A two-helix minibinder against Ribonuclease VapC, residue by residue

The target is Ribonuclease VapC from Brevundimonas, and the binder is a minibinder of 65 residues. VapC proteins are the toxin halves of bacterial toxin-antitoxin pairs.

Target sequence: MIVIDASIMLAWLLPDEDSEAAEPVIVLARTAGAVAPAVFPLEVANAMRTNILRRRIDNAYRDKAISQFERVGVARDLEAFEPEVLAETIRLSDLHGLTIYDAAYLELARRIDCPIGSFDTDLRKAAQAENVPVYPQ
Starting binder sequence: SPRREEIAELSQELKAVDGAIYRRRRSPDAGSRAGRAFLARAKARQNRLITRILSAVPALRREEQ

Computed backbone of the complex, before any changes:
């Protein structure tokens, strides 16, 4: 089981210099399972929209990318807004200077004892400080 | 392919380790000395399995090209 963020998924789905580094994490996600906060699919969808508006991809590319995204099978965190979960998310956000959305990934990984897949520098640094393994290394 | 089989076997083992961590974390004795020792060993195995899976992917790509 691995918690993956939008940076990993988008590097896999889009023409990206990090695509090769993302691939092993995506294979792990497909074969051993992955989970993400509820905001995760919205982050992916928004990035697809932005890339179309900037003419980096077209609708056909996006439709194929969404199909590939769905085949990875990233599960949703259903506990994200329980009072205890929200309180811990806020605490991690304050402690590490993370956005609430990044802190949600860290809280989830800590709660389920799983590593994080991410290229986001702030999230990776906070995860290391919390003894949460980060991939790719 | 041998590499695909290796990744499948490691991934199945990792799912079992994840399940064991989940169940032990929820037990009444999770905070005990024995519970903490179990969780530490299980998390170390989780990390080793993940590292092995990630390391196997480049070889899998060569086999499937």
């Amino acid at each position: 089981m691995i918690v993956i963020d939008a940076s990993i998924m988008l590097a896999w789905l889009l023409p990206d210099e990090d695509s090769e580094a993302a691939e092993p994490v995506i294979v792990l996600a497909r074969t051993a399972g992955a989970v993400a906060p509820a905001v995760f699919p919205l982050e992916v969808a928004n990035a697809m929209r932005t890339n179309i508006l900037r003419r980096r991809i077209d609708n056909a590319y996006r439709d194929k990318a969404i199909s590939q995204f769905e085949r990875v099978g990233v599960a949703r965190d259903l506990e994200a807004f329980e009072p205890e979960v929200l309180a811990e998310t806020i605490r991690l956000s304050d402690l590490h200077g993370l956005t609430i959305y990044d802190a949600a990934y860290l809280e989830l990984a800590r709660r389920i004892d799983c590593p994080i897949g991410s290229f986001d520098t702030d999230l990776r640094k906070a995860a290391q400080a919390e003894n949460v393994p980060v991939y790719p290394q | 392919s041998p590499r695909r089989e290796e990744i499948a076997e490691l991934s199945q083992e990792l799912k079992a380790v994840d399940g064991a961590i989940y169940r032990r974390r929820r037990s009444p004795d999770a905070g005990s000395r024995a519970g903490r020792a179990f969780l530490a060993r299980a998390k170390a195995r989780q990390n080793r399995l993940i590292t092995r899976i990630l390391s196997a992917v480049p070889a899998l790509r060569r086999e499937e090209q």

The structures described here, and every gain, loss or tie between designs, are computed estimates, not measurements.

The binder lays two helices across a site with three kinds of surface. The first is a target helix running from E23 to A32, which offers P24, V25, V27, L28 and A32 as greasy contacts, T31 as a polar one, and E23, with E20 nearby, as negative charge. The second is the loop D113, C114 and P115, where D113 is the acidic feature. The third is the edge formed by M1, Y135 and Q137.

In the starting model, binder helix 1 places I7, S11, L14 and K15 along T31 and A32, D18 at M1, and I21 and R25 at D113. Helix 2 brings K43 and Q46 to D113, sets I50, I53, L54 and V57 against the greasy face of the target helix, and ends with R61 beside E20 and E23. Each mutant below is compared with the parent sequence, meaning the best design so far.

The E5Q/Q12E/L14V mutant carries three replacements on helix 1 and scores about level with the parent sequence, which is kept. Binder positions 5 and 12 have no steady contact with the target before or after. L14 lies against the target's A32, and V14 still does. Valine is smaller than leucine but equally greasy, which probably explains why the exchange is tolerated.

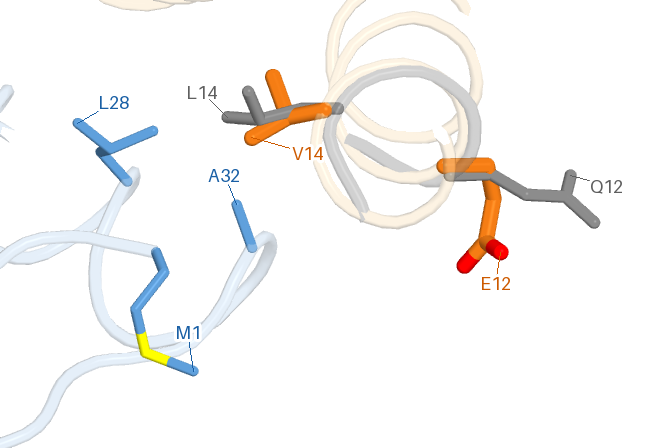
L14V and Q12E on the binder, old side chains gray and new ones orange, with target residues M1, L28 and A32 in blue. Throughout, dashed lines are the polar contacts of just the one model drawn; the description keeps to bonds found in a majority of the models.

The L14S/K15R/K43F mutant changes two neighbors on helix 1 and one residue on helix 2. It scores far below the parent sequence, which stays in place. In the parent, L14 covers A32, K15 hydrogen-bonds to the backbone of T31, and K43 forms a salt bridge with D113. The model finds no reliable placement for the mutant, so its new contacts can't be read. A likely factor is that phenylalanine has no charge to offer D113, though the three replacements can't be separated.

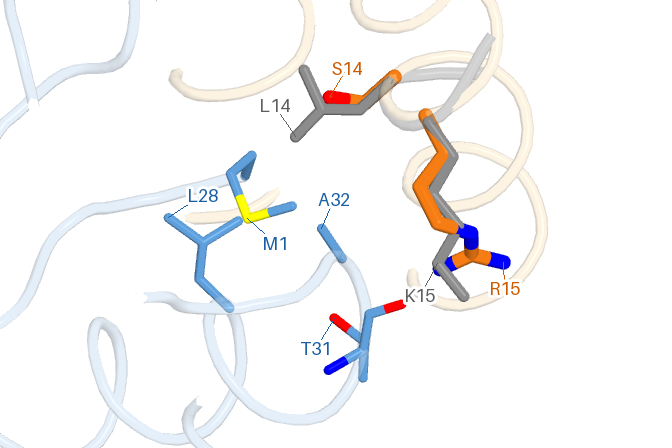
K15R and L14S laid onto the parent's pose, with target residues M1, L28, T31 and A32.

The L14R/D18L/V57Y mutant is far less likely to bind, by the model, and is not carried forward. The parent has L14 on A32, D18 hydrogen-bonding to the backbone of M1, and V57 between P24 and V27. Here too the binder's position is left uncertain. Leucine can't make the hydrogen bond that D18 makes, which may contribute, but so may the charge at 14 or the bulk at 57.

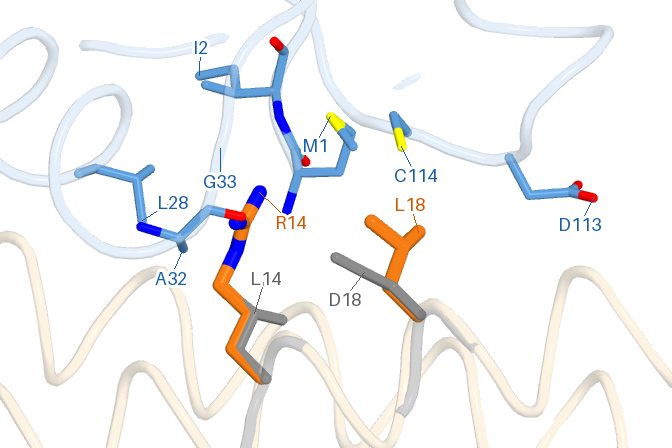
L14R and D18L laid onto the parent's pose, with target residues including M1, L28, A32, D113 and C114.

In the S11M/K43F/V57L mutant, one replacement is on helix 1 and two are on helix 2. Computed binding goes down by a large margin, and the parent sequence is unchanged. S11 hydrogen-bonds to T31 and touches A32, K43 pairs with D113, and V57 rests on P24 and V27. None of these can be traced in the mutant, whose docking is unresolved. Losing the positive charge at 43 is a plausible part of the cost, but nothing here isolates it.

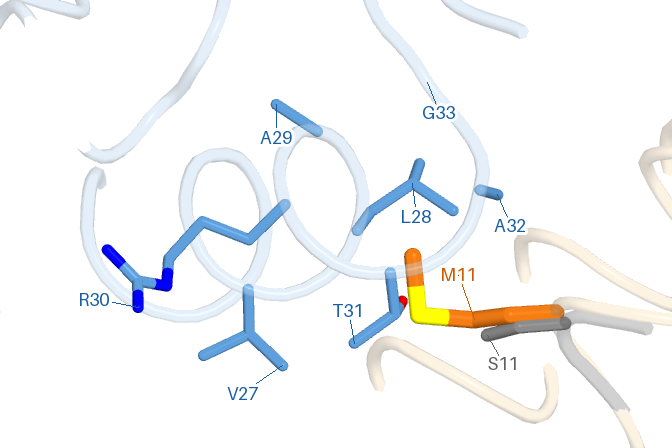
S11M laid onto the parent's pose, with target residues including V27, L28, T31 and A32.

The N47H mutant has a single replacement on helix 2, and it comes out about even with the parent sequence in the prediction, so the parent is retained. N47 makes only marginal contact with P133 and Y135. H47 hydrogen-bonds to Y135 and lies against it, as an aromatic, polar side chain can. The contacts look better, yet the score does not move, and the model gives no clear reason why.

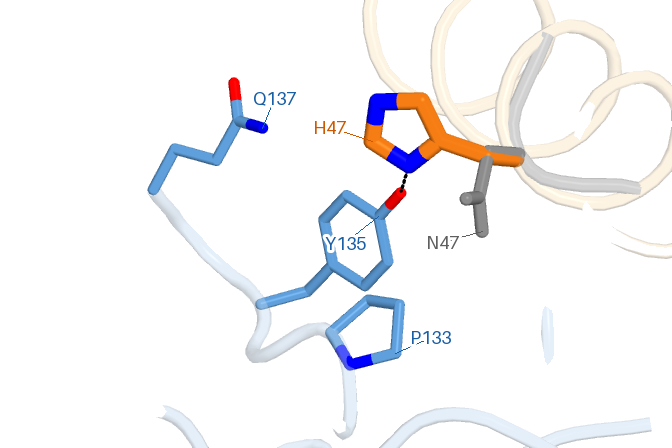
N47H, with target residues P133, Y135 and Q137.

The K43R/V57N/R61I mutant changes three positions along helix 2 and is inferior by the score, by a wide margin. The parent sequence remains. K43 and R61 are its two charged contacts here, the first with D113 and the second with E20 and E23, while V57 covers P24 and V27. The mutant has no dependable pose. K43R keeps the positive charge, so the likelier problems are a polar asparagine on a greasy patch and an isoleucine that can't pair with the glutamates.

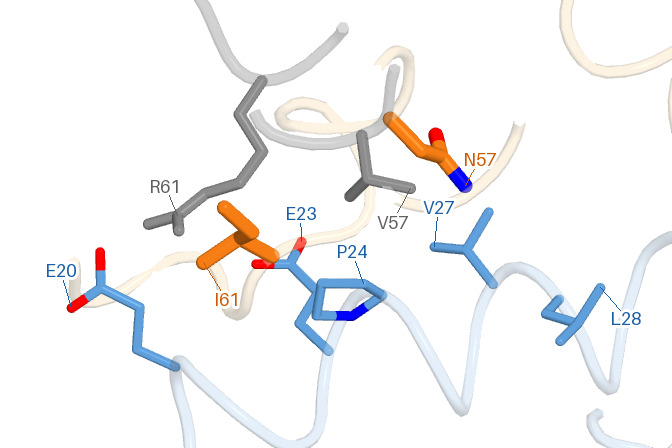
R61I and V57N laid onto the parent's pose, with target residues E20, E23, P24, V27 and L28.

The D18Y/N47Y/R61K mutant comes out behind in the prediction, plainly but not drastically, and is set aside. This time the contacts can be followed. Y18 still touches M1 and reaches C114, but the hydrogen bond to the backbone of M1 is gone. Y47 gains contact with Y135 and a hydrogen bond to Q137. K61 stays against E23 without the salt bridges that R61 makes. The added aromatic contact apparently doesn't repay the lost polar ones.

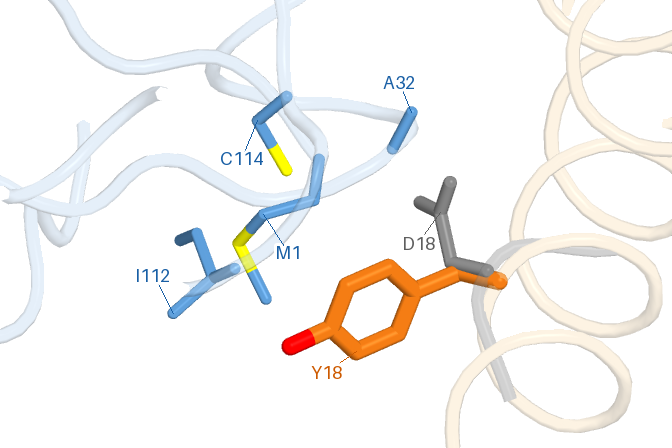
D18Y, with target residues M1, A32, I112 and C114.

The R25P/Q46R/V57I mutant scores far below the parent sequence, which is kept. R25 forms a salt bridge with D113, Q46 hydrogen-bonds to the backbone of D113, and V57 sits on P24 and V27. The mutant's placement is too uncertain to show what replaces them. Proline is the prime suspect, since it disrupts helices and also removes the charge at 25, but the trial doesn't prove it.

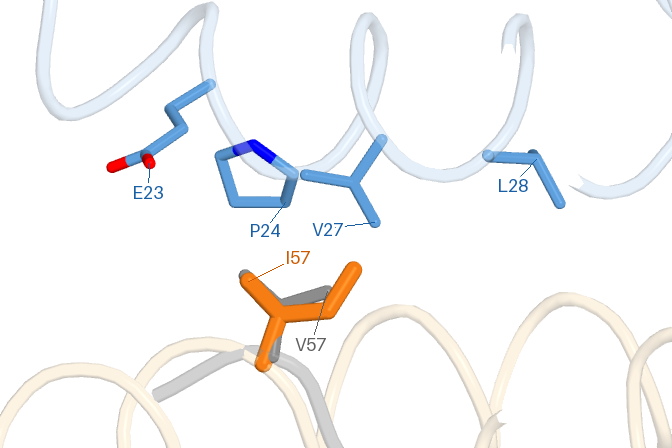
V57I, with target residues E23, P24, V27 and L28.

The I7L/S11A/L14E mutant puts all three replacements on the face of helix 1 that meets T31 and A32. By the model it is far less likely to bind, and the parent sequence stands. I7 touches T31, S11 hydrogen-bonds to T31 and touches A32, and L14 covers A32. No trustworthy arrangement emerges for the mutant. A charged glutamate in place of a greasy leucine against A32 is a reasonable explanation, though not an isolated one.

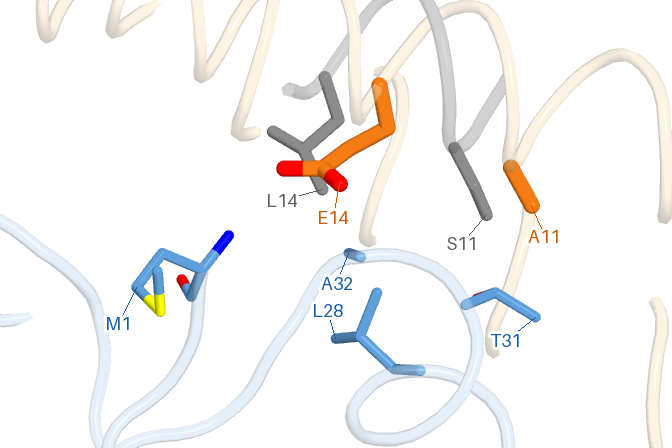
S11A and L14E, with target residues M1, L28, T31 and A32.

The S11A mutant makes that one helix 1 replacement alone. It is superior by the score and becomes the new parent sequence. S11 has a hydrogen bond to T31, and A11 gives it up while keeping its contact with both T31 and A32. Alanine's small, nonpolar side chain probably suits this close spot better than a hydroxyl does. The result also shifts suspicion for the I7L/S11A/L14E loss toward I7L, L14E or the combination.

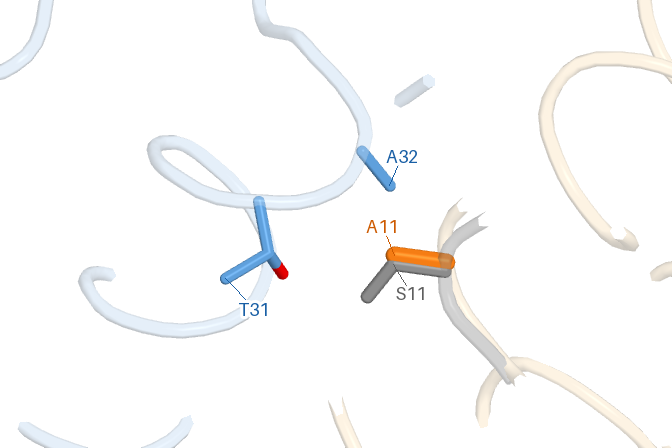
S11A, with target residues T31 and A32.

The A11S/D18T/L54V mutant restores the serine and adds one replacement on each helix. Computed binding goes down sharply, and the parent sequence with A11 is kept. D18 hydrogen-bonds to the backbone of M1, and L54 fills a pocket of contacts with P24, V25, L28 and Y135. Neither can be followed in the mutant, which lacks a settled pose. Valine's smaller side chain may fill the space around L54 less well, but the share of each replacement is unknown.

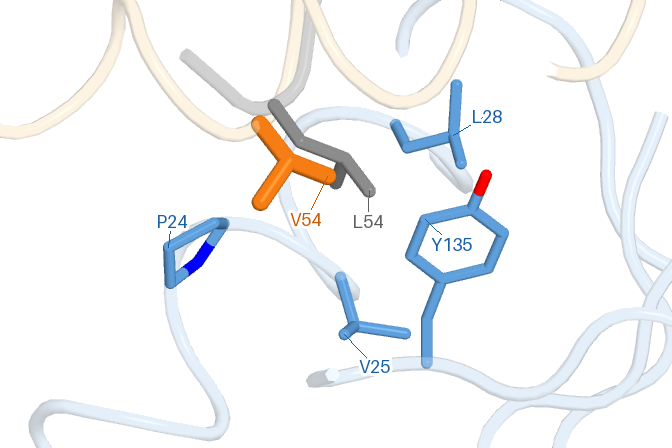
L54V, with target residues P24, V25, L28 and Y135.

The K43R/Q46R/N47H mutant changes three positions on helix 2, near D113 and Y135. It scores far above the parent sequence and replaces it. R43 keeps the salt bridge with D113. R46 keeps the hydrogen bond to the D113 backbone, adds a salt bridge with D113 and touches P115. H47 keeps a hydrogen bond to Y135 and now lies against it. Elsewhere, R25 gains a hydrogen bond to the backbone of R111, V57 reaches E23, and I50 loses P115. The extra positive charge at D113 is the likeliest source of the gain, although the three replacements arrive together.

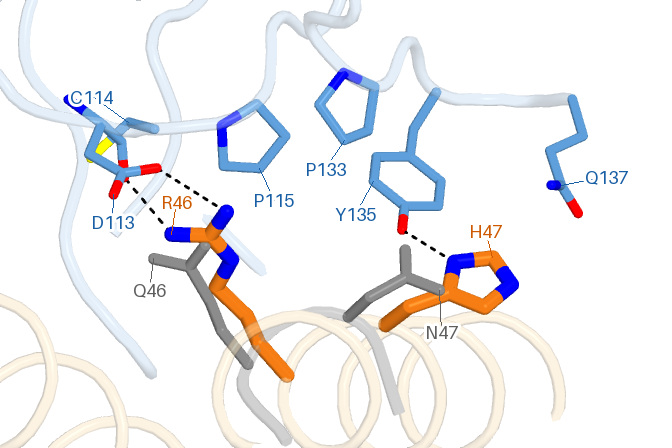
Q46R and N47H, with target residues including D113, P115, P133, Y135 and Q137.

The D18G/H47E/V57F mutant is far inferior by the score, and the parent sequence is unchanged. G18 has no side chain to hold M1. E47 gives up Y135 and touches P133 instead. F57 still meets E23, P24 and V27, so that patch accommodates the ring in the model. Contacts of I7 with T31, L54 with V25 and R61 with E23 also fade. The losses at 18 and 47 seem more telling than the change at 57, but this remains an inference.

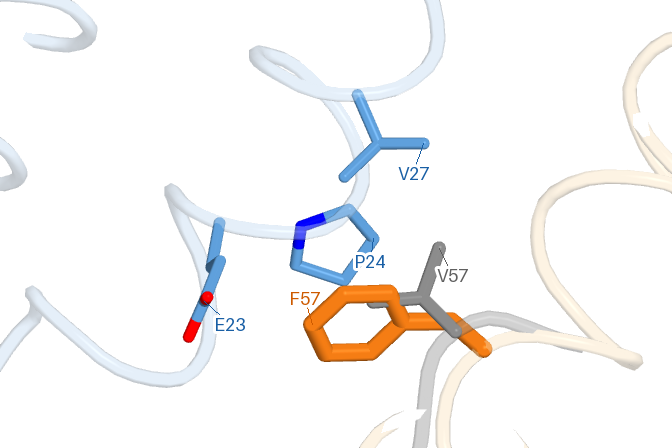
V57F, with target residues E23, P24 and V27.

The R43Q/R46P/V57A mutant has three replacements on helix 2 and comes out far behind in the prediction, so the parent sequence stays. R43 and R46 both form salt bridges with D113, and V57 lies on E23, P24 and V27. The mutant's pose is unreliable. Two positive charges facing D113 disappear at once, which probably matters, as may a proline within the helix.

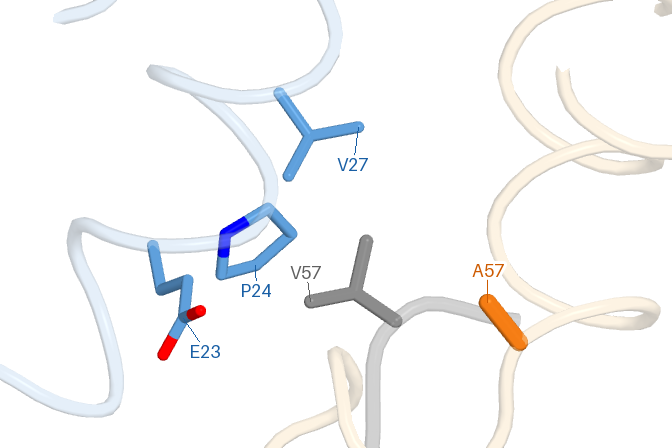
V57A, with target residues E23, P24 and V27.

The Q12E mutant tests that helix 1 position alone. It is neither more nor less likely to bind, by the model, and the parent sequence is kept. Neither Q12 nor E12 has a steady contact with the target, so a flat result is what one would expect from a side chain away from the interface.

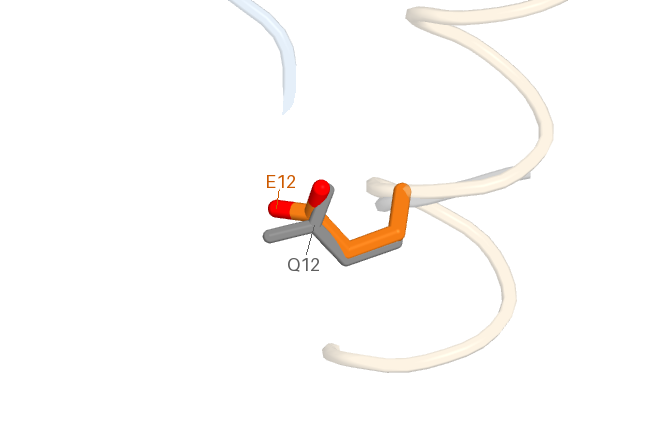
Q12E on the binder, with no target residue close enough to be drawn.

The L14V/A16V/A59K mutant combines two replacements on helix 1 with one on helix 2. It is more likely to bind, by the model, and becomes the parent sequence. V14 still covers A32, while positions 16 and 59 have no steady target contact before or after. P58 gains contact with P24, but I7 loses T31 and R46 loses P115. These small exchanges don't explain the improvement, and no single replacement can be credited.

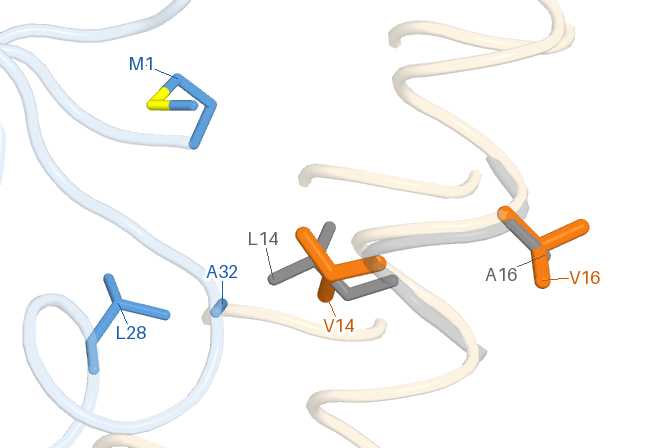
L14V and A16V, with target residues M1, L28 and A32.

The K15Y/R25L/I50V mutant scores far below the parent sequence, which is retained. K15 hydrogen-bonds to the backbone of T31, R25 pairs with D113 and hydrogen-bonds to the backbone of R111, and I50 sits on L28 and Y135. The mutant has no pose firm enough to compare. Leucine can't form the salt bridge that R25 makes, which is a likely part of the loss.

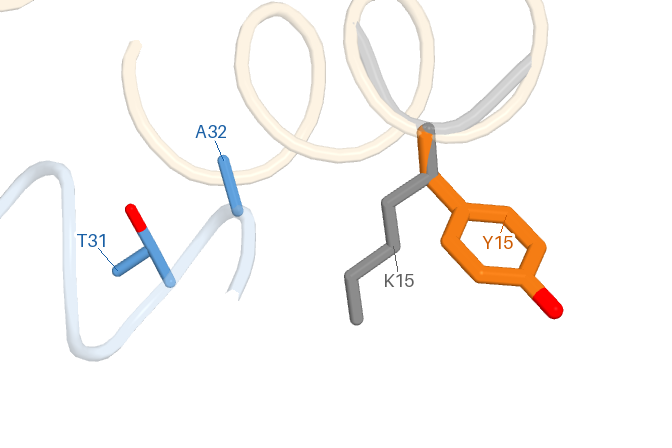
K15Y laid onto the parent's pose, with target residues T31 and A32.

The overall best design is therefore the one that took up L14V/A16V/A59K. It differs from the start by S11A, L14V, A16V, K43R, Q46R, N47H and A59K, and is far superior to it by the score.

Final binder sequence: SPRREEIAELAQEVKVVDGAIYRRRRSPDAGSRAGRAFLARARARRHRLITRILSAVPKLRREEQ

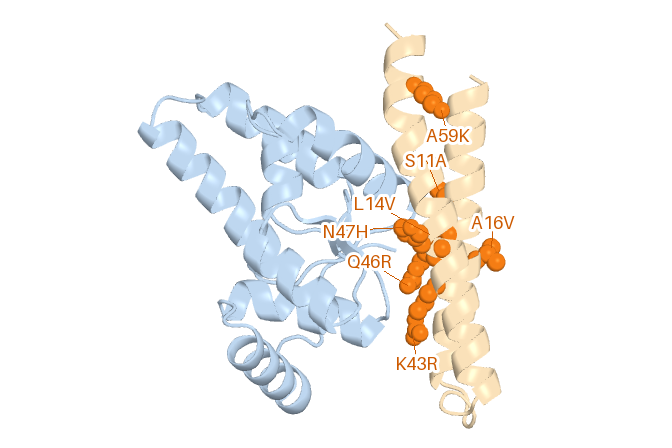
The whole final complex, target pale blue and binder pale orange, with the side chains that differ from the start as orange spheres.

What the predictions favor is a binder that matches each part of this site with its own chemistry. Around the target's D113, they favor positive charge: R25, R43 and R46 all pair with it in the final model. Every mutant that removes a positive charge at 25 or 43 loses heavily, though always alongside other changes. Proline is best avoided at 25 and 46.

Against T31 and A32, the binder does best with small or medium greasy side chains. Alanine at 11 is the clearest lesson, because it improves the prediction on its own. At 14, leucine and valine both serve, while serine, arginine and glutamate appear only in mutants that fare far worse. K15 is worth keeping for its hydrogen bond to the T31 backbone.

At M1, D18 holds the backbone through a hydrogen bond, and leucine, tyrosine, threonine and glycine all occur in losing combinations. Near Y135, histidine at 47 makes good contacts but is neutral when tested alone in the starting design. Glutamate there gives those contacts up.

On the greasy face of the target helix, I50, I53, L54 and V57 carry the contact. Valine at 50 or 54 appears only in losing mutants, and so does every substitute tried at 57, but none was tested alone, so keeping the present residues is the cautious choice. At the end of helix 2, R61 suits E23, and neither lysine nor isoleucine appears in a mutant that does better. Position 12, which faces away from the target, is free to vary between glutamine and glutamate.